# Shaping a Minibinder for a Bacterial Peptidase M13 Protein

The starting design is a helical minibinder of 71 residues that lies against a bacterial peptidase M13 C-terminal domain-containing protein. Nothing here is measured in a laboratory: structures and outcomes alike are computed predictions.

Target, possibly one domain of the protein: MQPQMVNAYYLPTTNEICFPAAILQPPFFNIDADDAINYGAIGVVIGHEMTHGFDDQGRLFDSDGNMTNWWTAEDEAKFKAKTAILVNQYSEVEILPGLHADGQLTLGENIADHGGVSIAYTALHNALGDKQPADIDGFNVDQRFFLGFAHLWAQNATDEEKARLTKLDVHSLAENRVNVTVRNFPFFFKAFDIQEGDPMWRPESERVIIW

Starting binder: MSEETKYYIRRIKKFVKENGVTRKELFDVISYALALYFRLRKENPGVKVSLYYLIAEEMAKEPKKPKDYLQ

Predicted starting complex, target first:
Amino acid sequence: MQPQMVNAYYLPTTNEICFPAAILQPPFFNIDADDAINYGAIGVVIGHEMTHGFDDQGRLFDSDGNMTNWWTAEDEAKFKAKTAILVNQYSEVEILPGLHADGQLTLGENIADHGGVSIAYTALHNALGDKQPADIDGFNVDQRFFLGFAHLWAQNATDEEKARLTKLDVHSLAENRVNVTVRNFPFFFKAFDIQEGDPMWRPESERVIIW
Amino acid sequence: MSEETKYYIRRIKKFVKENGVTRKELFDVISYALALYFRLRKENPGVKVSLYYLIAEEMAKEPKKPKDYLQ
Repeated sequence: MQPQMVNAYYLPTTNEICFPAAILQPPFFNIDADDAINYGAIGVVIGHEMTHGFDDQGRLFDSDGNMTNWWTAEDEAKFKAKTAILVNQYSEVEILPGLHADGQLTLGENIADHGGVSIAYTALHNALGDKQPADIDGFNVDQRFFLGFAHLWAQNATDEEKARLTKLDVHSLAENRVNVTVRNFPFFFKAFDIQEGDPMWRPESERVIIW
Repeated sequence: MSEETKYYIRRIKKFVKENGVTRKELFDVISYALALYFRLRKENPGVKVSLYYLIAEEMAKEPKKPKDYLQ
């Protein structure tokens, strides 16, 4: 049993999503917490589940639940090209010497993480409108969003556990759910002043925006 | 999943297909609805609201249904 597992479920054949009561509690949801933190944590989780419902597996089922692609052929082709980039990004990560992450095994969840970050970041700025929130503890609003996201997946695992999870889990390792995903978004690089030459930089030609 | 939730999901998918809504347009609507969802929960903590309902209602607003004017 993974100690930090928070299970919201999506069933593609019936379009069902469940939010266990635990996901609506701190740290995932705190009504008194800063909006940036809440959007980066629970907002990303909700966006992750929405992505499952409408894009990842959900694109394969129509309004009646029949297995028929309900996106246009053009949208489907673009989606496949973009997800191939995502497969490569995760598969390039060396977990341990000689062991790489499996971007194909984890693709569905990585798509959902990507969509979740995009949806929640956009939602935060919709909620802010023209407001310019003050820094809190030296962090601006966008930095706090990403701190909430990173805190959501905070985890330390032994090398043996990482190797086991890499081969079995349809989710990427927690560190890769954060660090590989965020390197697709210009707003991440801007939030932390990440420049070409920095370890977290990704050349634009290697980034993907799936929607 | 409740029958109400299933209804809104089906309604959303039907609208997307019938009106040629792009993936980006749908995700933008979801983002607006999510912001509204959090606001409603914060301002009305005892009131239950469905995010799927908010998405469906946001999609029904006139600026997001250009094909309805042509039919």

The binder's second helix supplies most of the interface, laying Leu26, Phe27, Ile30, Leu34 and Phe38 along a largely hydrophobic surface that includes the target's Ile46, Met50, Phe54, Ile119 and Trp211. From the first helix, Lys13 hydrogen-bonds to the target backbone at Gly58 and Phe61. The third helix rests against target Met50 and Phe54.

## The helical face and its loops

The first candidate combines F38M and Y52F. Binder Phe38 lies against the target's Tyr39, Ile42, Gly43 and Ile46, while Tyr52, in the third helix, touches target Met50 and Phe54. Compared with the starting design, the pair is predicted to enhance affinity, and this candidate becomes the current lead. Met38 meets target Asn38 and Tyr39, Phe52 keeps the tyrosine's partners, and binder Leu34 gains target Ile119 and Ala120. A flexible methionine may let the helix settle, or losing a hydroxyl may suit the nonpolar patch, but neither effect is isolated.

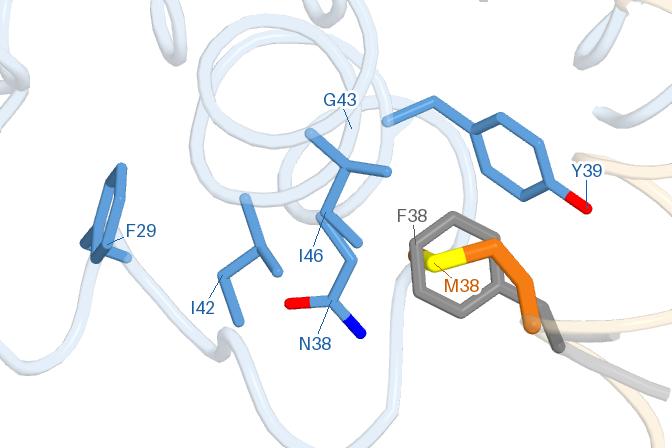
F38M is shown near target Asn38, Tyr39, Ile42 and Ile46, with the old side chain gray, the new one orange and target residues blue. Each close-up shows one of several predicted models, with close polar atoms joined by dashes; the description keeps to bonds found in a majority of the models.

Next, P45G and E62N replace two binder loop residues that have no lasting contact with the target. For this binder, they are predicted to help binding greatly, and both are carried forward. Neither new residue engages the target, but binder Ile9 and Ile12 now reach target Met50, while Arg23 loses its salt bridge to target Asp55. Altered loops may let the helices seat differently, although the contacts do not explain so large a gain.

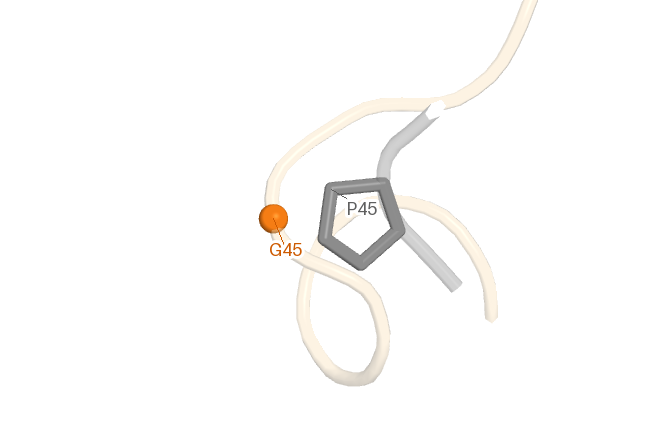
P45G is shown with no target residue close enough to draw.

## The Trp211 patch and the Ser63 loop

F27Y and I30S both fall in the second helix. Phe27 nestles among target Ser118, Ile119, Thr122 and Trp211, and Ile30 touches target Met50, Ile119 and Trp211. The variant is modelled as roughly equivalent to the current lead and is set aside. Tyr27 keeps the ring's contacts and adds hydrogen bonds to Thr122 and the backbone of Ser118, whereas Ser30 reaches only Ile119. The new polar bonds may offset the lost packing.

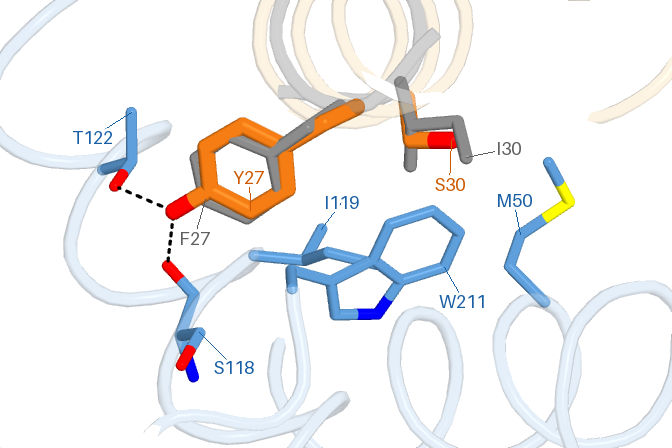
F27Y and I30S are shown with target Met50, Ser118, Ile119, Thr122 and Trp211.

Another candidate pairs F27I, at the same aromatic site, with K13V. In the current lead, Lys13 hydrogen-bonds to the backbone of target Gly53, Gly58 and Phe61 and lies along Phe54, Ser63 and Trp70. These substitutions are predicted to reduce affinity sharply. Ile27 retains the phenylalanine's partners, but Val13 touches only target Met50 and Phe54, and the binder shifts position. Valine has no amino group on its side chain to offer backbone carbonyls, so loss of that anchor is a likely cause, though Ile27 may contribute.

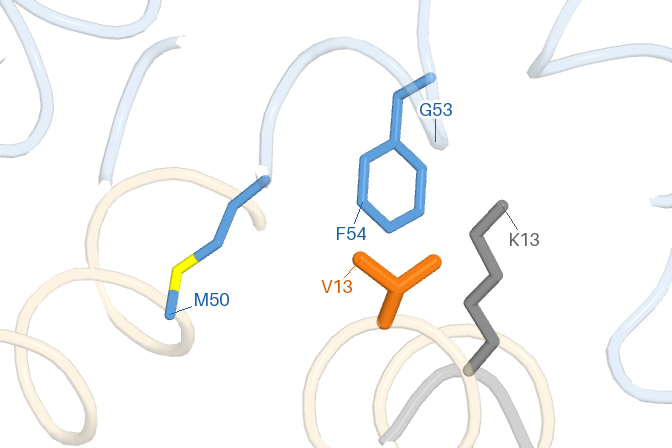
K13V is shown near target Met50, Gly53 and Phe54, with the old binder laid onto the new pose.

## The rim and the flanking helices

T5V and L51E alter residues in the first and third helices, neither in regular contact with the target in the current lead. For this binder, the pair is computed to be binding-neutral, and it is not kept. Val5 grazes target Glu49 and Glu51 finds no partner, so both positions probably lie too far out to matter much.

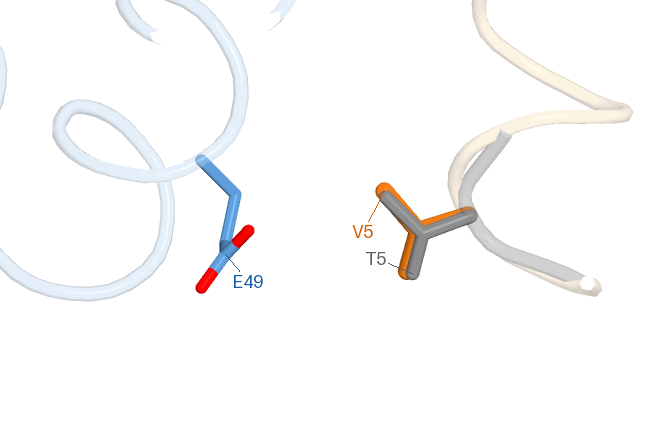
T5V is shown beside target Glu49.

S31F and M38I return to the second helix, where Ser31 sits against target Thr122 and Met38 against target Asn38, Tyr39 and Ile42. The variant is predicted to be a severely compromised binder. It cannot be placed reliably on the target, so its contacts are unknown. Phenylalanine may be too large for the serine's space, or β-branched isoleucine may fit poorly, but both ideas are conjecture.

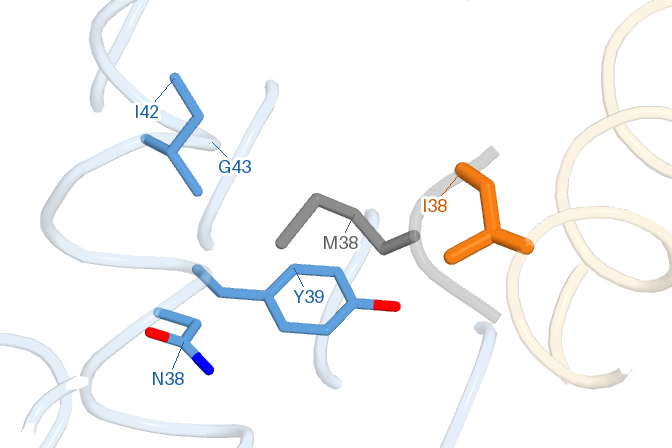
M38I is shown near target Asn38, Tyr39, Ile42 and Gly43, with the variant laid onto the earlier design's pose.

F27Y now appears with Y32N. Binder Phe27 occupies the patch around target Ile119 and Trp211, and Tyr32 leans on target Asn126. Compared with the current lead, the combination is expected to reduce affinity greatly. Asn32 hydrogen-bonds to Asn126, but Tyr27 touches only Ile119 and Trp211, without the hydrogen bonds it makes alongside Ser30. Binder Ile9 and Ile12 also lose target Met50. The hydroxyl may be useful only in certain surroundings, and removing the Tyr32 ring may carry its own cost.

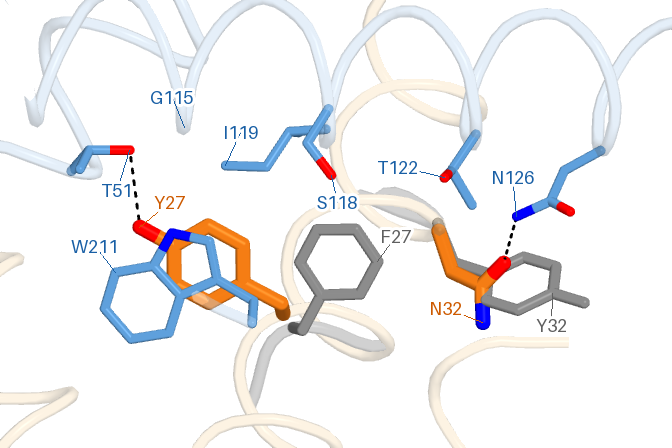
F27Y and Y32N are shown with target Ser118, Ile119, Thr122, Asn126 and Trp211.

## In and around the Met50–Phe54 patch

I9T and R10K modify the first helix, where Ile9 contacts target Met50 and Gly53, and Arg10 contacts target Ser63 and Asp64. For this binder, the predicted effect is neutral, and the lead is unchanged. Thr9 meets Gly53 and Phe54, Lys10 only brushes the target loop, and binder Thr5 gains a hydrogen bond to target Glu49. Small gains and losses appear to balance.

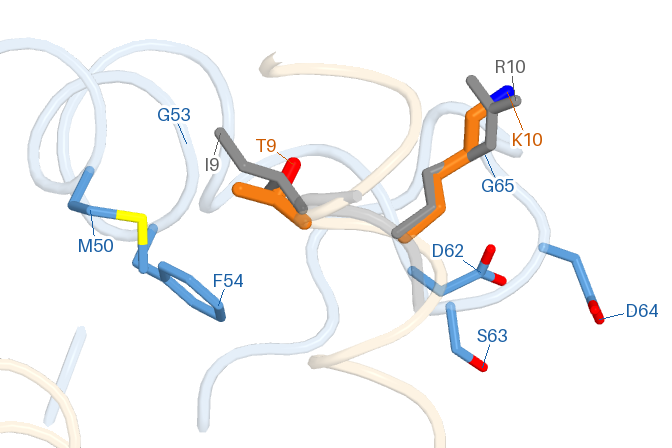
I9T and R10K are shown with target Met50, Gly53, Phe54, Ser63 and Asp64.

L26P and F27R replace neighbours in the second helix. Leu26 touches target Phe54 and Trp211, and Phe27 spans target Ser118, Ile119, Thr122 and Trp211. The variant is modelled as a much weaker binder. Pro26 scarcely reaches the leucine's partners, while Arg27 keeps Trp211 and hydrogen-bonds to Ser118 but gives up Ile119 and Thr122. Proline can distort a helix and a charge is costly among nonpolar groups, so either could be responsible.

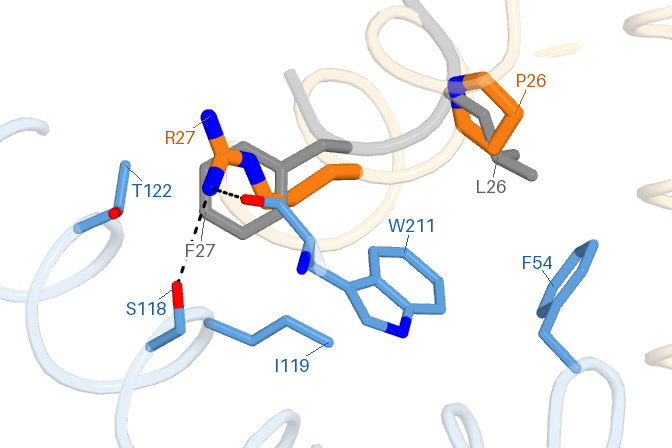
L26P and F27R are shown with target Phe54, Ser118, Ile119, Thr122 and Trp211.

F15A and L40R change hydrophobic residues of the first and second helices that make no consistent target contact. Together they are predicted to preserve affinity, and neither is adopted. Ala15 and Arg40 also stay clear of the target, while binder Ile9 trades target Met50 and Gly53 for Phe54. Lying off the binding face probably explains the tolerance.

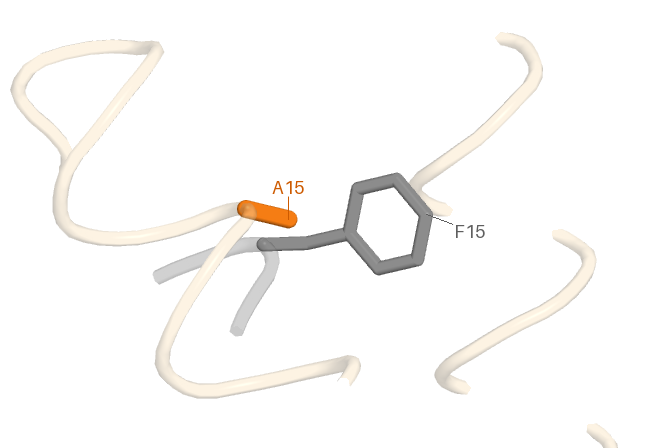
F15A is shown with no target residue near enough to include.

I30S returns, this time with K48E. Binder Ile30 bridges target Met50, Ile119 and Trp211, whereas Lys48 sits in a loop without a regular partner. For this binder, the pair is predicted to hinder binding severely. Ser30 again touches only Ile119, Glu48 stays free of the target, and binder Ile12 and Tyr53 lose Met50. Serine plausibly leaves a gap, now without Tyr27's hydrogen bonds to compensate, although the charge reversal may also matter.

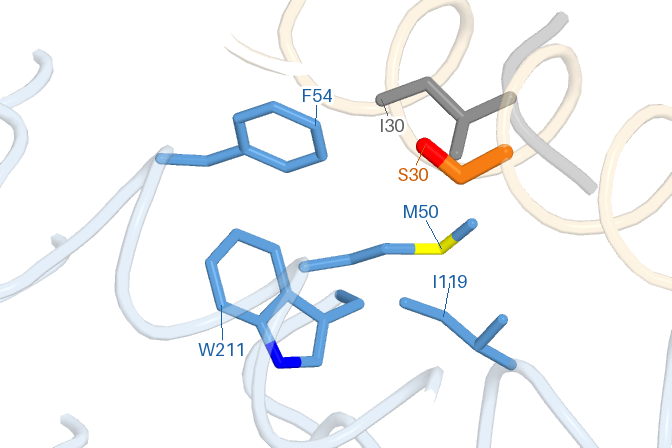
I30S is shown with target Met50, Phe54, Ile119 and Trp211.

## The Tyr39–Ile46 surface and the periphery

I30Y and M38W enlarge two residues of the second helix: Ile30, between target Met50, Ile119 and Trp211, and Met38, against target Asn38, Tyr39 and Ile42. The variant is computed to be a greatly compromised binder. Trp38 keeps the methionine's partners and hydrogen-bonds to target Asp35, but Tyr30 and binder Leu26 lose Trp211, and Arg23 loses its hydrogen bond to the backbone of target Ile210. The added bulk may keep the helix from seating closely.

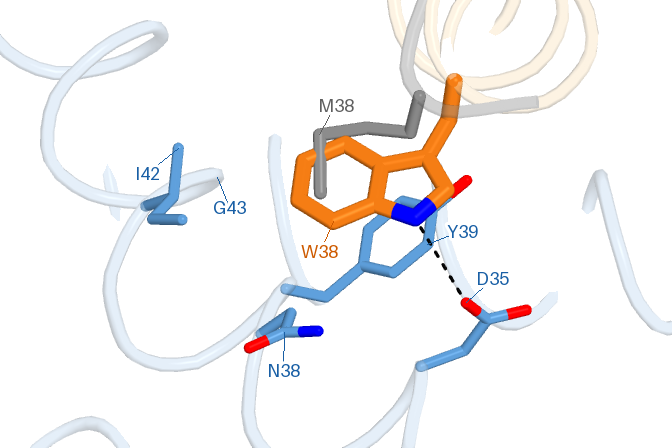
M38W is shown with target Asp35, Asn38, Tyr39, Ile42 and Gly43.

V29I accompanies M38F, which restores the starting residue. Binder Val29 has no persistent target contact, while Met38 rests by target Asn38, Tyr39 and Ile42. Compared with the current lead, this candidate is expected to preserve affinity, so the lead stands. Ile29 remains off the interface, and Phe38 adds target Gly43 to the methionine's contacts. The site seems to accept either residue, a reason not to credit F38M alone for the first candidate's gain.

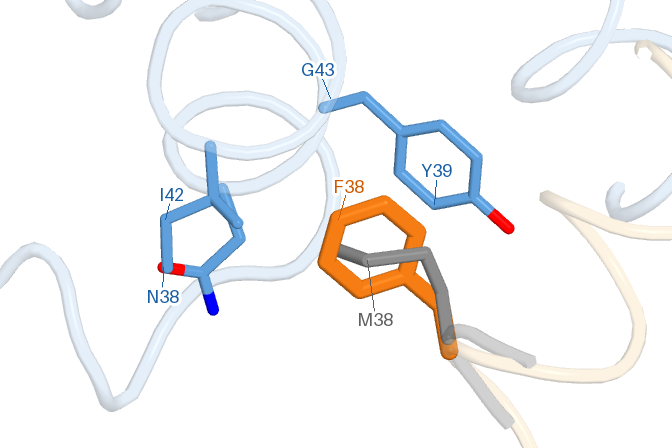
M38F is shown with target Asn38, Tyr39, Ile42 and Gly43.

Y69R and Q71R add positive charge at the binder's C-terminal end, where neither original residue holds onto the target. For this binder, they are predicted to hinder binding. Neither arginine finds a stable partner, and binder Arg23 regains its salt bridge to target Asp55. The contacts do not account for the decline.

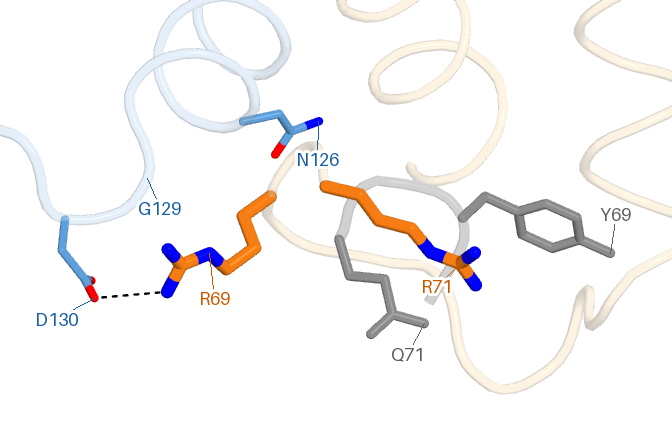
Y69R and Q71R are shown with target Asn126, Gly129 and Asp130.

L34I and Y37I place β-branched residues in the second helix. Leu34 fits among target Gly43, Ile46, Ile119, Ala120 and Ala123, and Tyr37 touches Ile46. The variant is predicted to be a far poorer binder. It shifts on the target, with Ile34 meeting Tyr39, Ile46 and Ala123 and Ile37 making no lasting contact. Leucine's shape may better fill the space between the target helices, though the missing tyrosine ring could matter too.

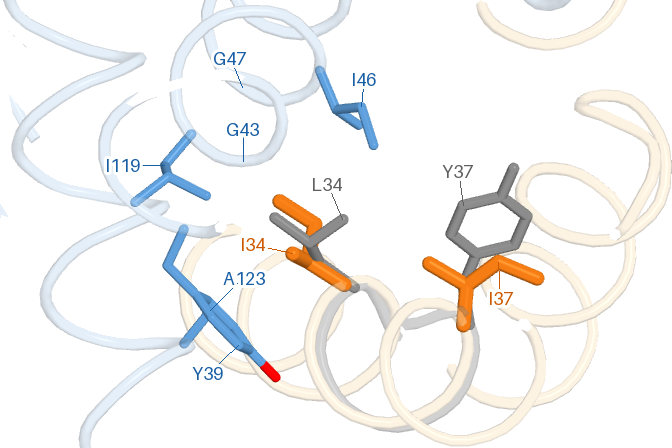
L34I and Y37I are shown near target Tyr39, Gly43, Ile46, Ile119 and Ala123, with the old binder laid onto the new pose.

## The whole interface

The best design is the second candidate, carrying F38M, P45G, Y52F and E62N. Its interface is modelled with confidence, and it is predicted to bind far better than the start.

Final binder: MSEETKYYIRRIKKFVKENGVTRKELFDVISYALALYMRLRKENGGVKVSLFYLIAEEMAKNPKKPKDYLQ

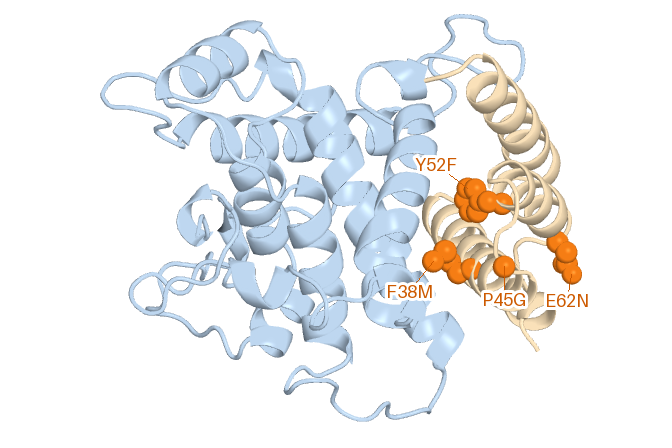
The final complex is shown with the target pale blue, the binder pale orange and the side chains that differ from the start as orange spheres.

The predictions favor a closely fitted hydrophobic stripe on the binder's second helix: Leu26 and Phe27 against target Trp211, Ile30 between target Met50 and Ile119, and Leu34 beside target Ile46 and Ala123. Binder position 38 accepts methionine or phenylalanine. The favored designs also keep a small residue at 31, tyrosines at 32 and 37, and Lys13 as a long hydrogen-bond donor to the target backbone. Away from the interface, they favor Gly45 and Asn62 together in the binder's loops.

Because the substitutions come in pairs, warnings about single residues remain inferences. The predictions argue against shortening Lys13, adding arginines at the C-terminal end, or putting proline, charge, bulkier rings or extra β-branching along the second helix's binding face. Tyr27 and Ser30 are tolerated together but fare badly with other partners, so the safer choice is a stripe that stays nonpolar and close to its present size.